Biochemist: A glutamate sits in a loop flanked by histidines and prolines on our target, the ribonuclease P protein component from Acholeplasma.

The target sequence: MKRVYSIKSKNELDLVFKEKKSVGNGYFVIYFIPHETPHFKYAISIGKKFGNAVERNQAKRRLRYIVSNYSNYINPKYRFVIVVRPQSNLLPYDLIKENITKLLIKAKLIEKEAQN

The starting antibody Fv: VH: DVQLQESGPSLVKPSQTLSLTCSVTGDSSRRLSVSWIRKFPGNRLEYMGYVSYIGETGYNPSLKSRISITRDTSKNQYYLDLNSVTTEDTATYYCANATLEYWGQGTLVTVSA VL: DIVLTQSPATLSVTPGNSVSLSCRASQSVNSRLHWYQQKSHESPRLLIKYASTLESGIPSRFRGRGRGTRFRLSINSVETEDFGMYFCQQTEGENFTFGGGTKLEIK

Co-folded model of the target and the binder:
Amino acid sequence: MKRVYSIKSKNELDLVFKEKKSVGNGYFVIYFIPHETPHFKYAISIGKKFGNAVERNQAKRRLRYIVSNYSNYINPKYRFVIVVRPQSNLLPYDLIKENITKLLIKAKLIEKEAQN
Amino acid sequence: DVQLQESGPSLVKPSQTLSLTCSVTGDSSRRLSVSWIRKFPGNRLEYMGYVSYIGETGYNPSLKSRISITRDTSKNQYYLDLNSVTTEDTATYYCANATLEYWGQGTLVTVSA
Amino acid sequence: DIVLTQSPATLSVTPGNSVSLSCRASQSVNSRLHWYQQKSHESPRLLIKYASTLESGIPSRFRGRGRGTRFRLSINSVETEDFGMYFCQQTEGENFTFGGGTKLEIK
Repeated sequence: MKRVYSIKSKNELDLVFKEKKSVGNGYFVIYFIPHETPHFKYAISIGKKFGNAVERNQAKRRLRYIVSNYSNYINPKYRFVIVVRPQSNLLPYDLIKENITKLLIKAKLIEKEAQN
Repeated sequence: DVQLQESGPSLVKPSQTLSLTCSVTGDSSRRLSVSWIRKFPGNRLEYMGYVSYIGETGYNPSLKSRISITRDTSKNQYYLDLNSVTTEDTATYYCANATLEYWGQGTLVTVSA
Repeated sequence: DIVLTQSPATLSVTPGNSVSLSCRASQSVNSRLHWYQQKSHESPRLLIKYASTLESGIPSRFRGRGRGTRFRLSINSVETEDFGMYFCQQTEGENFTFGGGTKLEIK
């Protein structure tokens, strides 16, 4: 995913969390804020309780790939942060994608028809 | 409905700074980010850059040394400053929301001695 | 910069006929290509976003297709209000660029 799609500053991240709008489950939470840009912007947050650095980087790569597949459908009027909970570490890719897709739809960051 | 309106001088001398204002009215509950676009004689369009509602900017690399896009959210106004203009900066200037869905009417700026 | 080449430069058509406009990118823009209409004395109007998604309020006679470097805008049964300029724009690159436009005019 190109750098233009990444939230780059702590202040931007703090604004998303302070809005306190989120959807989530036992594996992931997606926080989001109304903030229009020419492209959507997002970040991935993974704590050390998830796993070691290799495991965290692998999870980030998988999530970036999933988000990139939706890049044409993601509502650019929002910014969002995907918070990865430790319980998701053992999920196979297809279940990660299913969980993330459902949460993106629930947050109205993509439309239901974008699943295909 | 969101409405955008450009205002500013229609004539600017070479080497001066071109300064334009975009005034936004309508449903102000939206947190708008604004892009500036210009159309040259001969129908060529150029994306100039944007400023987000929190002040983040992104500029066309070809303009980066001369351009500044700013905002005053208390007035719902967005500003374009283009330094050191030449006759090649003669164009119709538009403001729009960041995703280019809503456009102002445009304002013609001529750069001439 | 990613160069967008539109063809033809001018397209003359009798109302009721269908047309297809071309936009070619110098490198892949994936699906990050958008189409705008600009009539005389008006501002540009977004028609199609992300190659094929029709903007709300745009008539269904407009259709976009393409991916990568080759894109087309089709207008089925051209109406008199459709005459004007059409531009493609890409948002894949760091510098968002527009095509040179196609003028759609009455034959």

Structural biologist: Every structure and outcome here is a prediction, with no measured affinity behind it. Numbering is sequential along each chain, and each variant is compared with the baseline, the best design so far.

Biochemist: What does heavy-chain Y50F/Y53H do in CDR-H2?

Structural biologist: Neither tyrosine has assignable contacts, because the starting design has no reliable placement on the target. The variant comes out behind in the prediction. It is equally unplaced, so contacts cannot explain why.

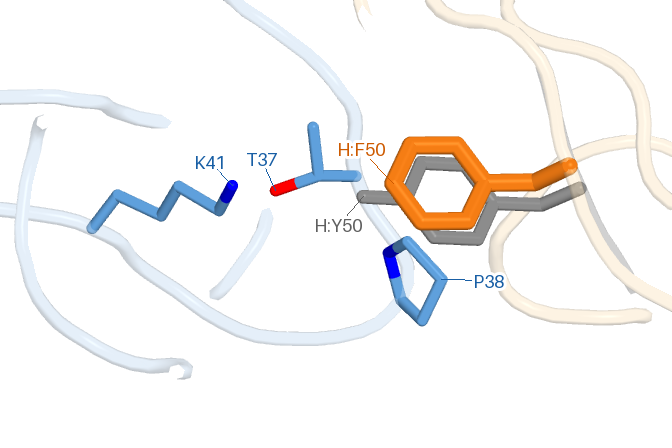
Heavy-chain Y50F near target T37, P38 and K41, with the old side chain gray, the new one orange and target residues blue. Dashes in these pictures mark polar contacts in a single prediction; some don't hold up in repeat predictions, and the text doesn't count them.

Biochemist: How about heavy-chain R31Y with light-chain T91S?

Structural biologist: These CDR-H1 and CDR-L3 positions also begin without defined contacts. Predicted affinity is higher, and this becomes the baseline. The antibody now settles into place: heavy-chain Y31 hydrogen-bonds to target E19 and rests against P34, while the light-chain S91 backbone bonds to target H39. An aromatic ring plausibly suits the proline, though either mutation could be responsible.

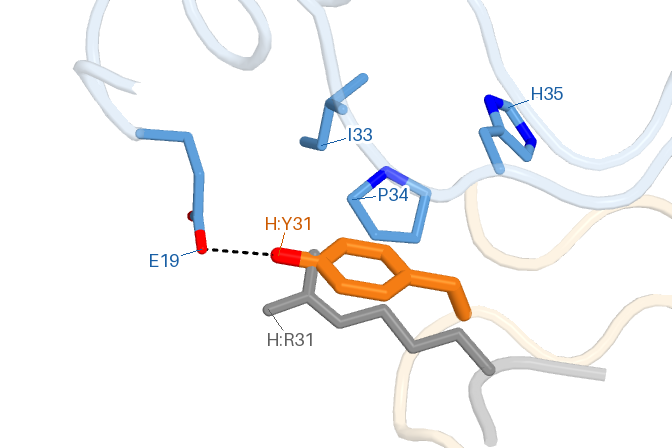
Heavy-chain R31Y with target E19, P34 and H35.

Biochemist: And heavy-chain S33M with light-chain E94F?

Structural biologist: The serine hydrogen-bonds to the backbone of target E36, and the glutamate lies against target V4. The modelled interaction gets much weaker. No dependable pose remains, perhaps because methionine crowds the target loop or phenylalanine is too bulky beside the valine.

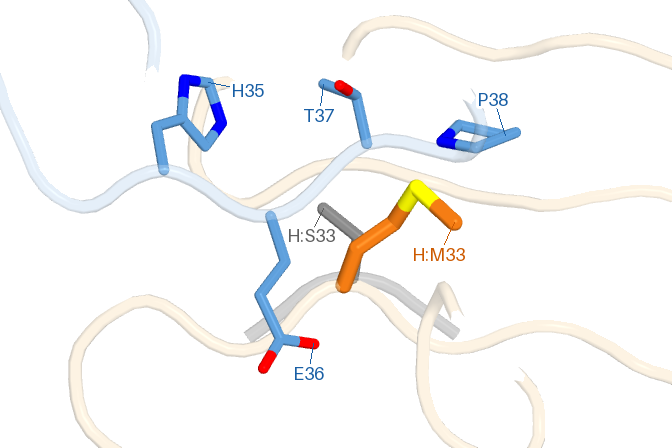
Heavy-chain S33M with target H35, E36, T37 and P38.

Biochemist: What happens with light-chain S31N/R32V in CDR-L1?

Structural biologist: Light-chain S31 grazes target N72, and light-chain R32 hydrogen-bonds to the backbone of target S71. The pair is expected to hurt badly. The docking becomes uncertain, possibly because valine's side chain has no donor for that bond.

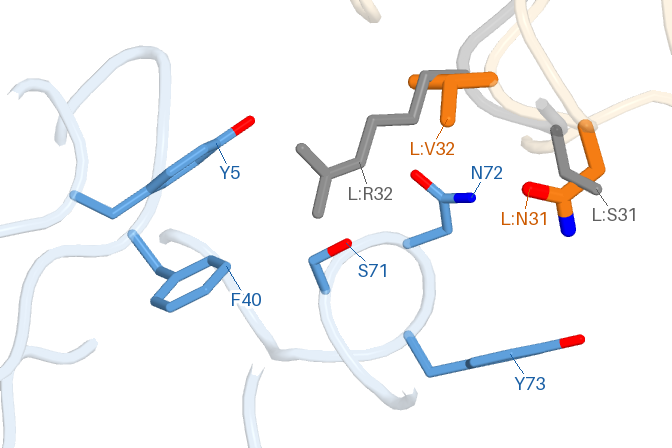
Light-chain S31N/R32V with target Y5, S71 and N72.

Biochemist: Suppose we take heavy-chain Y31S with light-chain E94D?

Structural biologist: The tyrosine touches target E19 and P34, and the glutamate touches target V4. This is predicted to impair binding. The pose is no longer trustworthy, and both shorter side chains may fall short of their partners.

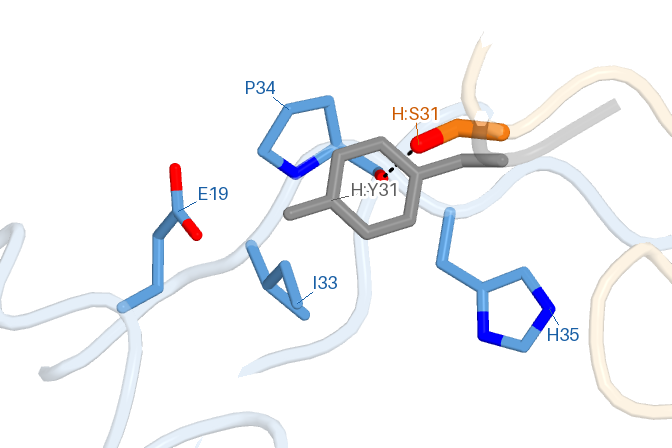
Heavy-chain Y31S with target E19 and P34.

Biochemist: What about heavy-chain R30K/Y50Q with light-chain E94A?

Structural biologist: In the baseline, the arginine forms a salt bridge with target E19, the tyrosine leans on target P38, and the glutamate meets target V4. Predicted affinity is far lower. With no credible placement, I can only suspect lost packing, since lysine at least keeps the charge.

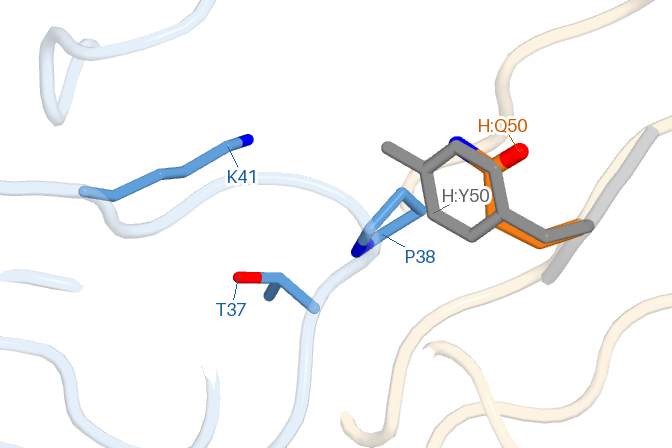
Heavy-chain Y50Q with target T37, P38 and K41.

Biochemist: How does heavy-chain A98Y fare alone?

Structural biologist: This CDR-H3 alanine nestles against target E36, T37 and P38. The variant falls far behind in the prediction. It has no settled pose, which suggests that the space holds a methyl group but not a ring.

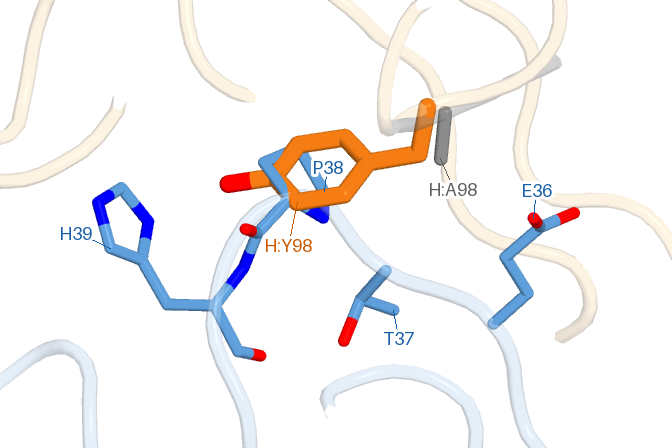
Heavy-chain A98Y, overlaid on the baseline pose, with target E36, T37 and P38.

Biochemist: And heavy-chain Y31V/E56N?

Structural biologist: The tyrosine contacts target E19 and P34. The CDR-H2 glutamate pairs with target R79, although it also lies near the like-charged target E12. Together the mutations are predicted to impair binding severely. The complex loses definition, and removing either the ring or the charge could account for that.

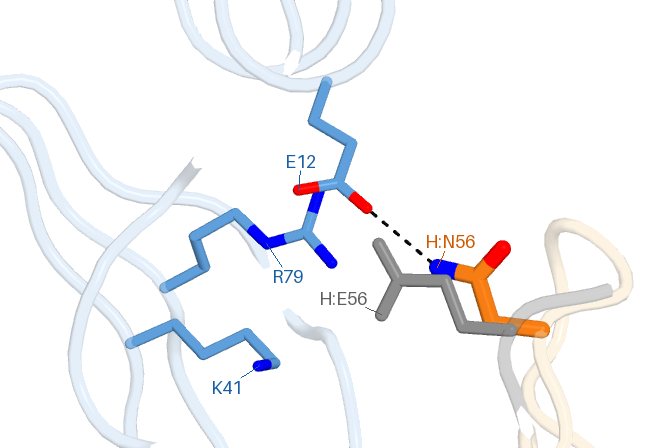
Heavy-chain E56N with target E12, K41 and R79.

Biochemist: What comes of light-chain R32H/E92D?

Structural biologist: The arginine bonds to the backbone of target S71, and the CDR-L3 glutamate forms a salt bridge with target K2. The modelled interaction gets stronger, so both mutations carry forward. Histidine keeps the S71 bond and also packs against and hydrogen-bonds to target N72. Aspartate keeps the salt bridge and adds a bond from its backbone to K2. Shorter side chains with similar bonding abilities may allow a closer fit.

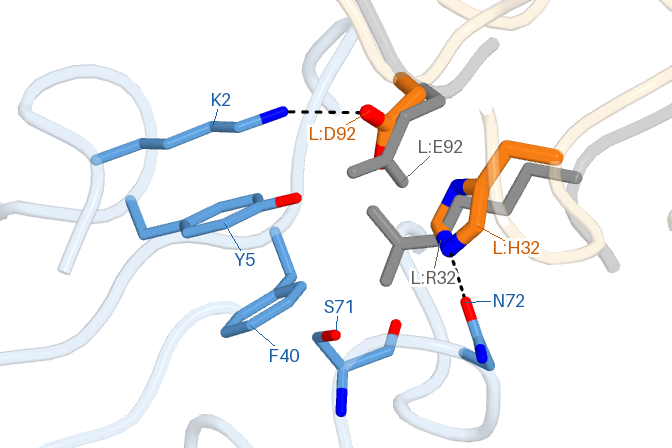
Light-chain R32H/E92D with target K2, S71 and N72.

Biochemist: Where does heavy-chain S52N/Y53I land?

Structural biologist: The serine skims target H35, T37 and R79, while the tyrosine packs against H35 and bonds to it through its own backbone. Predicted affinity is lower. Asparagine only brushes target E12 and H35, and isoleucine keeps the packing without the hydrogen bond. That loss may outweigh new packing between heavy-chain N97 and target E36.

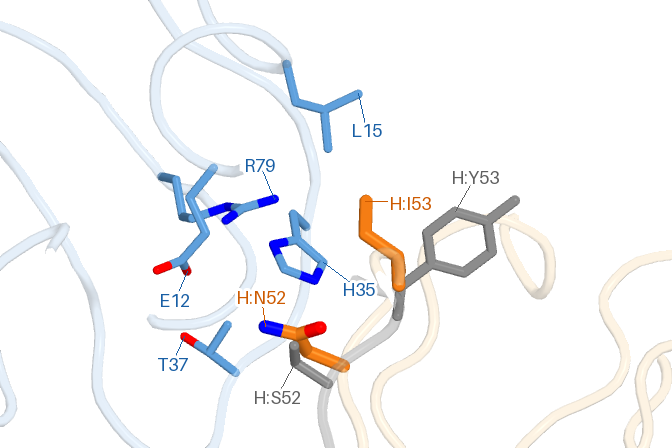
Heavy-chain S52N/Y53I with target E12, H35 and R79.

Biochemist: What about heavy-chain T99Y with light-chain Y50V?

Structural biologist: The CDR-H3 threonine hydrogen-bonds to target E36 and packs against it and P76. The CDR-L2 tyrosine lightly touches target N72 and P76. The variant comes out well behind in the prediction. Yet the new tyrosine spreads across target E36, T37, P38, P76 and K77, bonding to the T37 and P76 backbones, and heavy-chain E56 gains a salt bridge with target K41. The valine just grazes N72. Meanwhile, heavy-chain N97 loses its hydrogen bond to E36 and heavy-chain A98 its packing there, so the ring may gain its contacts by displacing more useful ones.

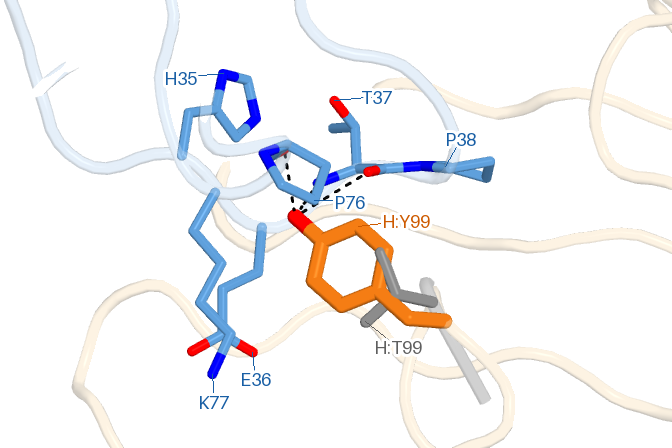
Heavy-chain T99Y with target E36, T37, P38, P76 and K77.

Biochemist: And heavy-chain S35N/Y50V?

Structural biologist: The serine makes no lasting contact, and the tyrosine rests on target P38. The modelled interaction weakens sharply. No clear pose survives. Valine may cover the proline poorly, or asparagine may disturb the antibody's own packing.

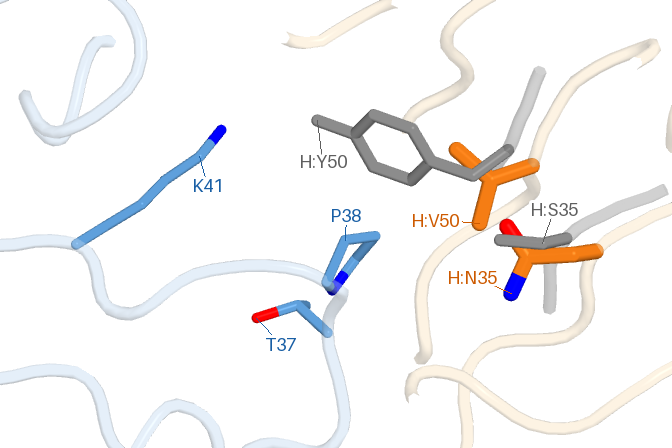
Heavy-chain S35N/Y50V with target T37, P38 and K41.

Biochemist: What does heavy-chain A98M do?

Structural biologist: This is again the alanine against target E36, T37 and P38. Methionine is expected to hurt considerably. The antibody has no reliable position, as with tyrosine here, so size seems to be the problem even for a flexible side chain.

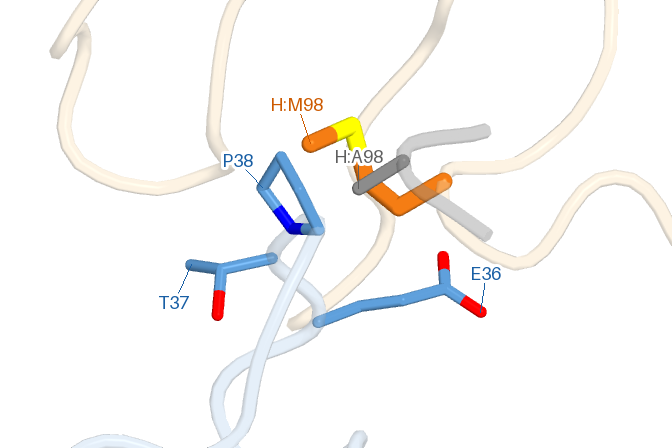
Heavy-chain A98M with target E36, T37 and P38.

Biochemist: How about heavy-chain S33G?

Structural biologist: The serine hydrogen-bonds to the backbone of target E36. Glycine is predicted to improve binding and joins the baseline. Its own backbone now bonds to E36, while heavy-chain S52 packs against target H35 and heavy-chain E56 gains a salt bridge with target K41. Removing the side chain probably lets the loop approach more closely, which also fits the earlier methionine variant.

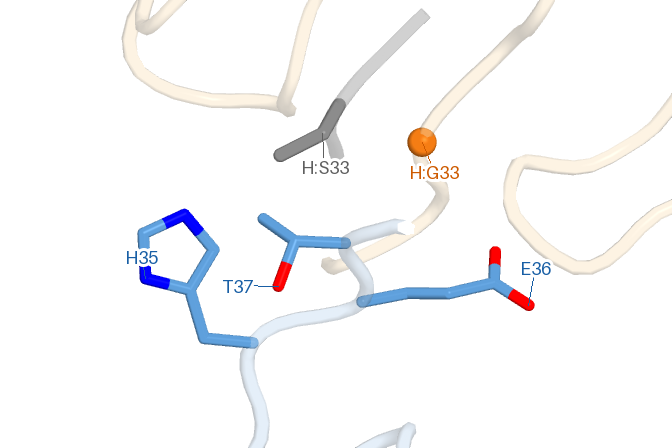
Heavy-chain S33G with target H35, E36 and T37.

Biochemist: What follows from heavy-chain I54T/G55D with light-chain N30S?

Structural biologist: The CDR-H2 isoleucine lies against target H35, and the other two make no persistent contact. The variant comes out ahead in the prediction, and all three mutations are kept. Threonine retains the packing and adds a hydrogen bond to H35, although heavy-chain S52 stops packing there. The aspartate stays clear of the target, and the new serine brushes target S71. A hydroxyl beside the histidine is a plausible explanation, but no variant isolates it.

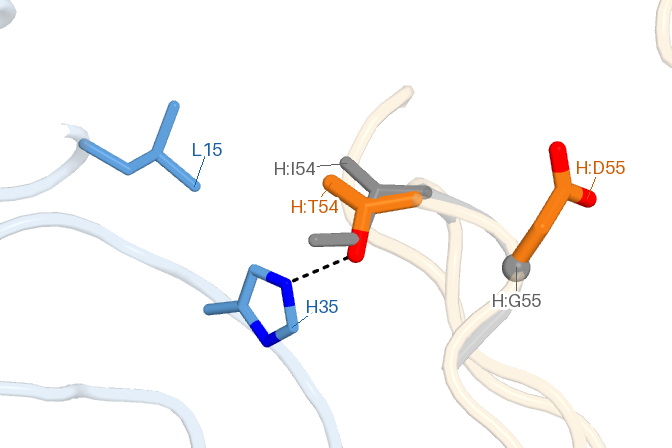
Heavy-chain I54T/G55D with target L15 and H35.

Biochemist: And heavy-chain L32R/E56K?

Structural biologist: The CDR-H1 leucine hardly reaches target E36. The glutamate pairs with target K41 and R79, still close to E12. Predicted affinity drops steeply. Arginine gains a salt bridge with E36, but lysine gives up the pairing with K41 and R79 and only grazes E12. Light-chain H32 also loses a hydrogen bond to target Y5. Reversing the charge beside those basic residues probably costs more than the new bridge returns.

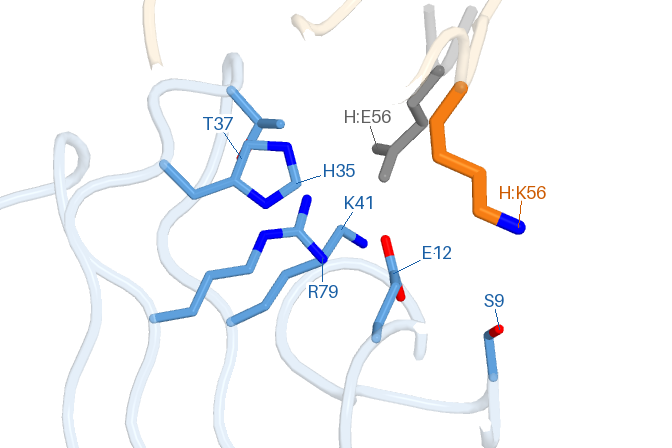
Heavy-chain L32R/E56K with target E12, K41 and R79.

Biochemist: Which design is best overall?

Structural biologist: The one carrying heavy-chain R31Y/S33G/I54T/G55D and light-chain N30S/R32H/T91S/E92D. It is far ahead of the start in the prediction, though its modelled interface is only moderately certain.

Its sequence: VH: DVQLQESGPSLVKPSQTLSLTCSVTGDSSRYLGVSWIRKFPGNRLEYMGYVSYTDETGYNPSLKSRISITRDTSKNQYYLDLNSVTTEDTATYYCANATLEYWGQGTLVTVSA VL: DIVLTQSPATLSVTPGNSVSLSCRASQSVSSHLHWYQQKSHESPRLLIKYASTLESGIPSRFRGRGRGTRFRLSINSVETEDFGMYFCQQSDGENFTFGGGTKLEIK

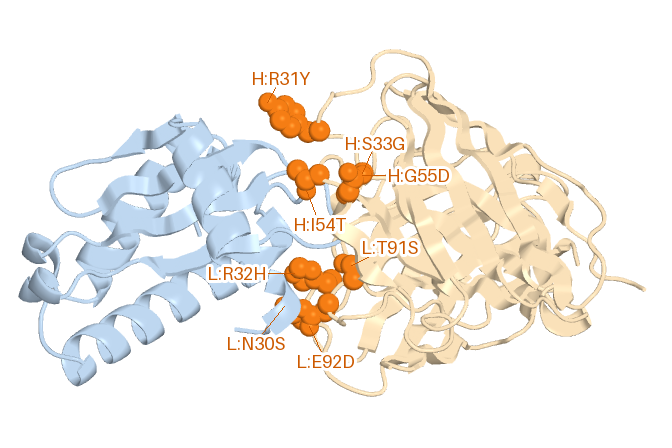
The final complex, with the target pale blue, the binder pale orange and side chains that differ from the start as orange spheres.

Biochemist: So what does this target want from a binder?

Structural biologist: The predictions favor a close fit around the target loop from P34 to H39. Small residues suit its middle, with heavy-chain G33 and A98 against target E36 and heavy-chain N97 hydrogen-bonding to it. Heavy-chain tyrosines Y31, Y50 and Y53 cover target P34, P38 and H35 respectively, and heavy-chain T54 offers H35 a polar partner. Heavy-chain T99 and light-chain F96 also meet target P38, while the backbones of light-chain S91 and G93 bond to target H39.

Around that loop, they favor complementary charges: heavy-chain R30 for target E19, heavy-chain E56 for target K41 and R79, heavy-chain E101 for target K77, and light-chain D92 for target K2. Light-chain H32 supplies a compact hydrogen-bonding ring at target Y5 and S71.

They disfavor bulk at heavy-chain 98 most clearly. With less certainty, because those mutations come in combinations, they also argue against bulk at heavy-chain 33 or 99, replacing the contacting tyrosines or light-chain E94, and removing the negative charge at heavy-chain 56.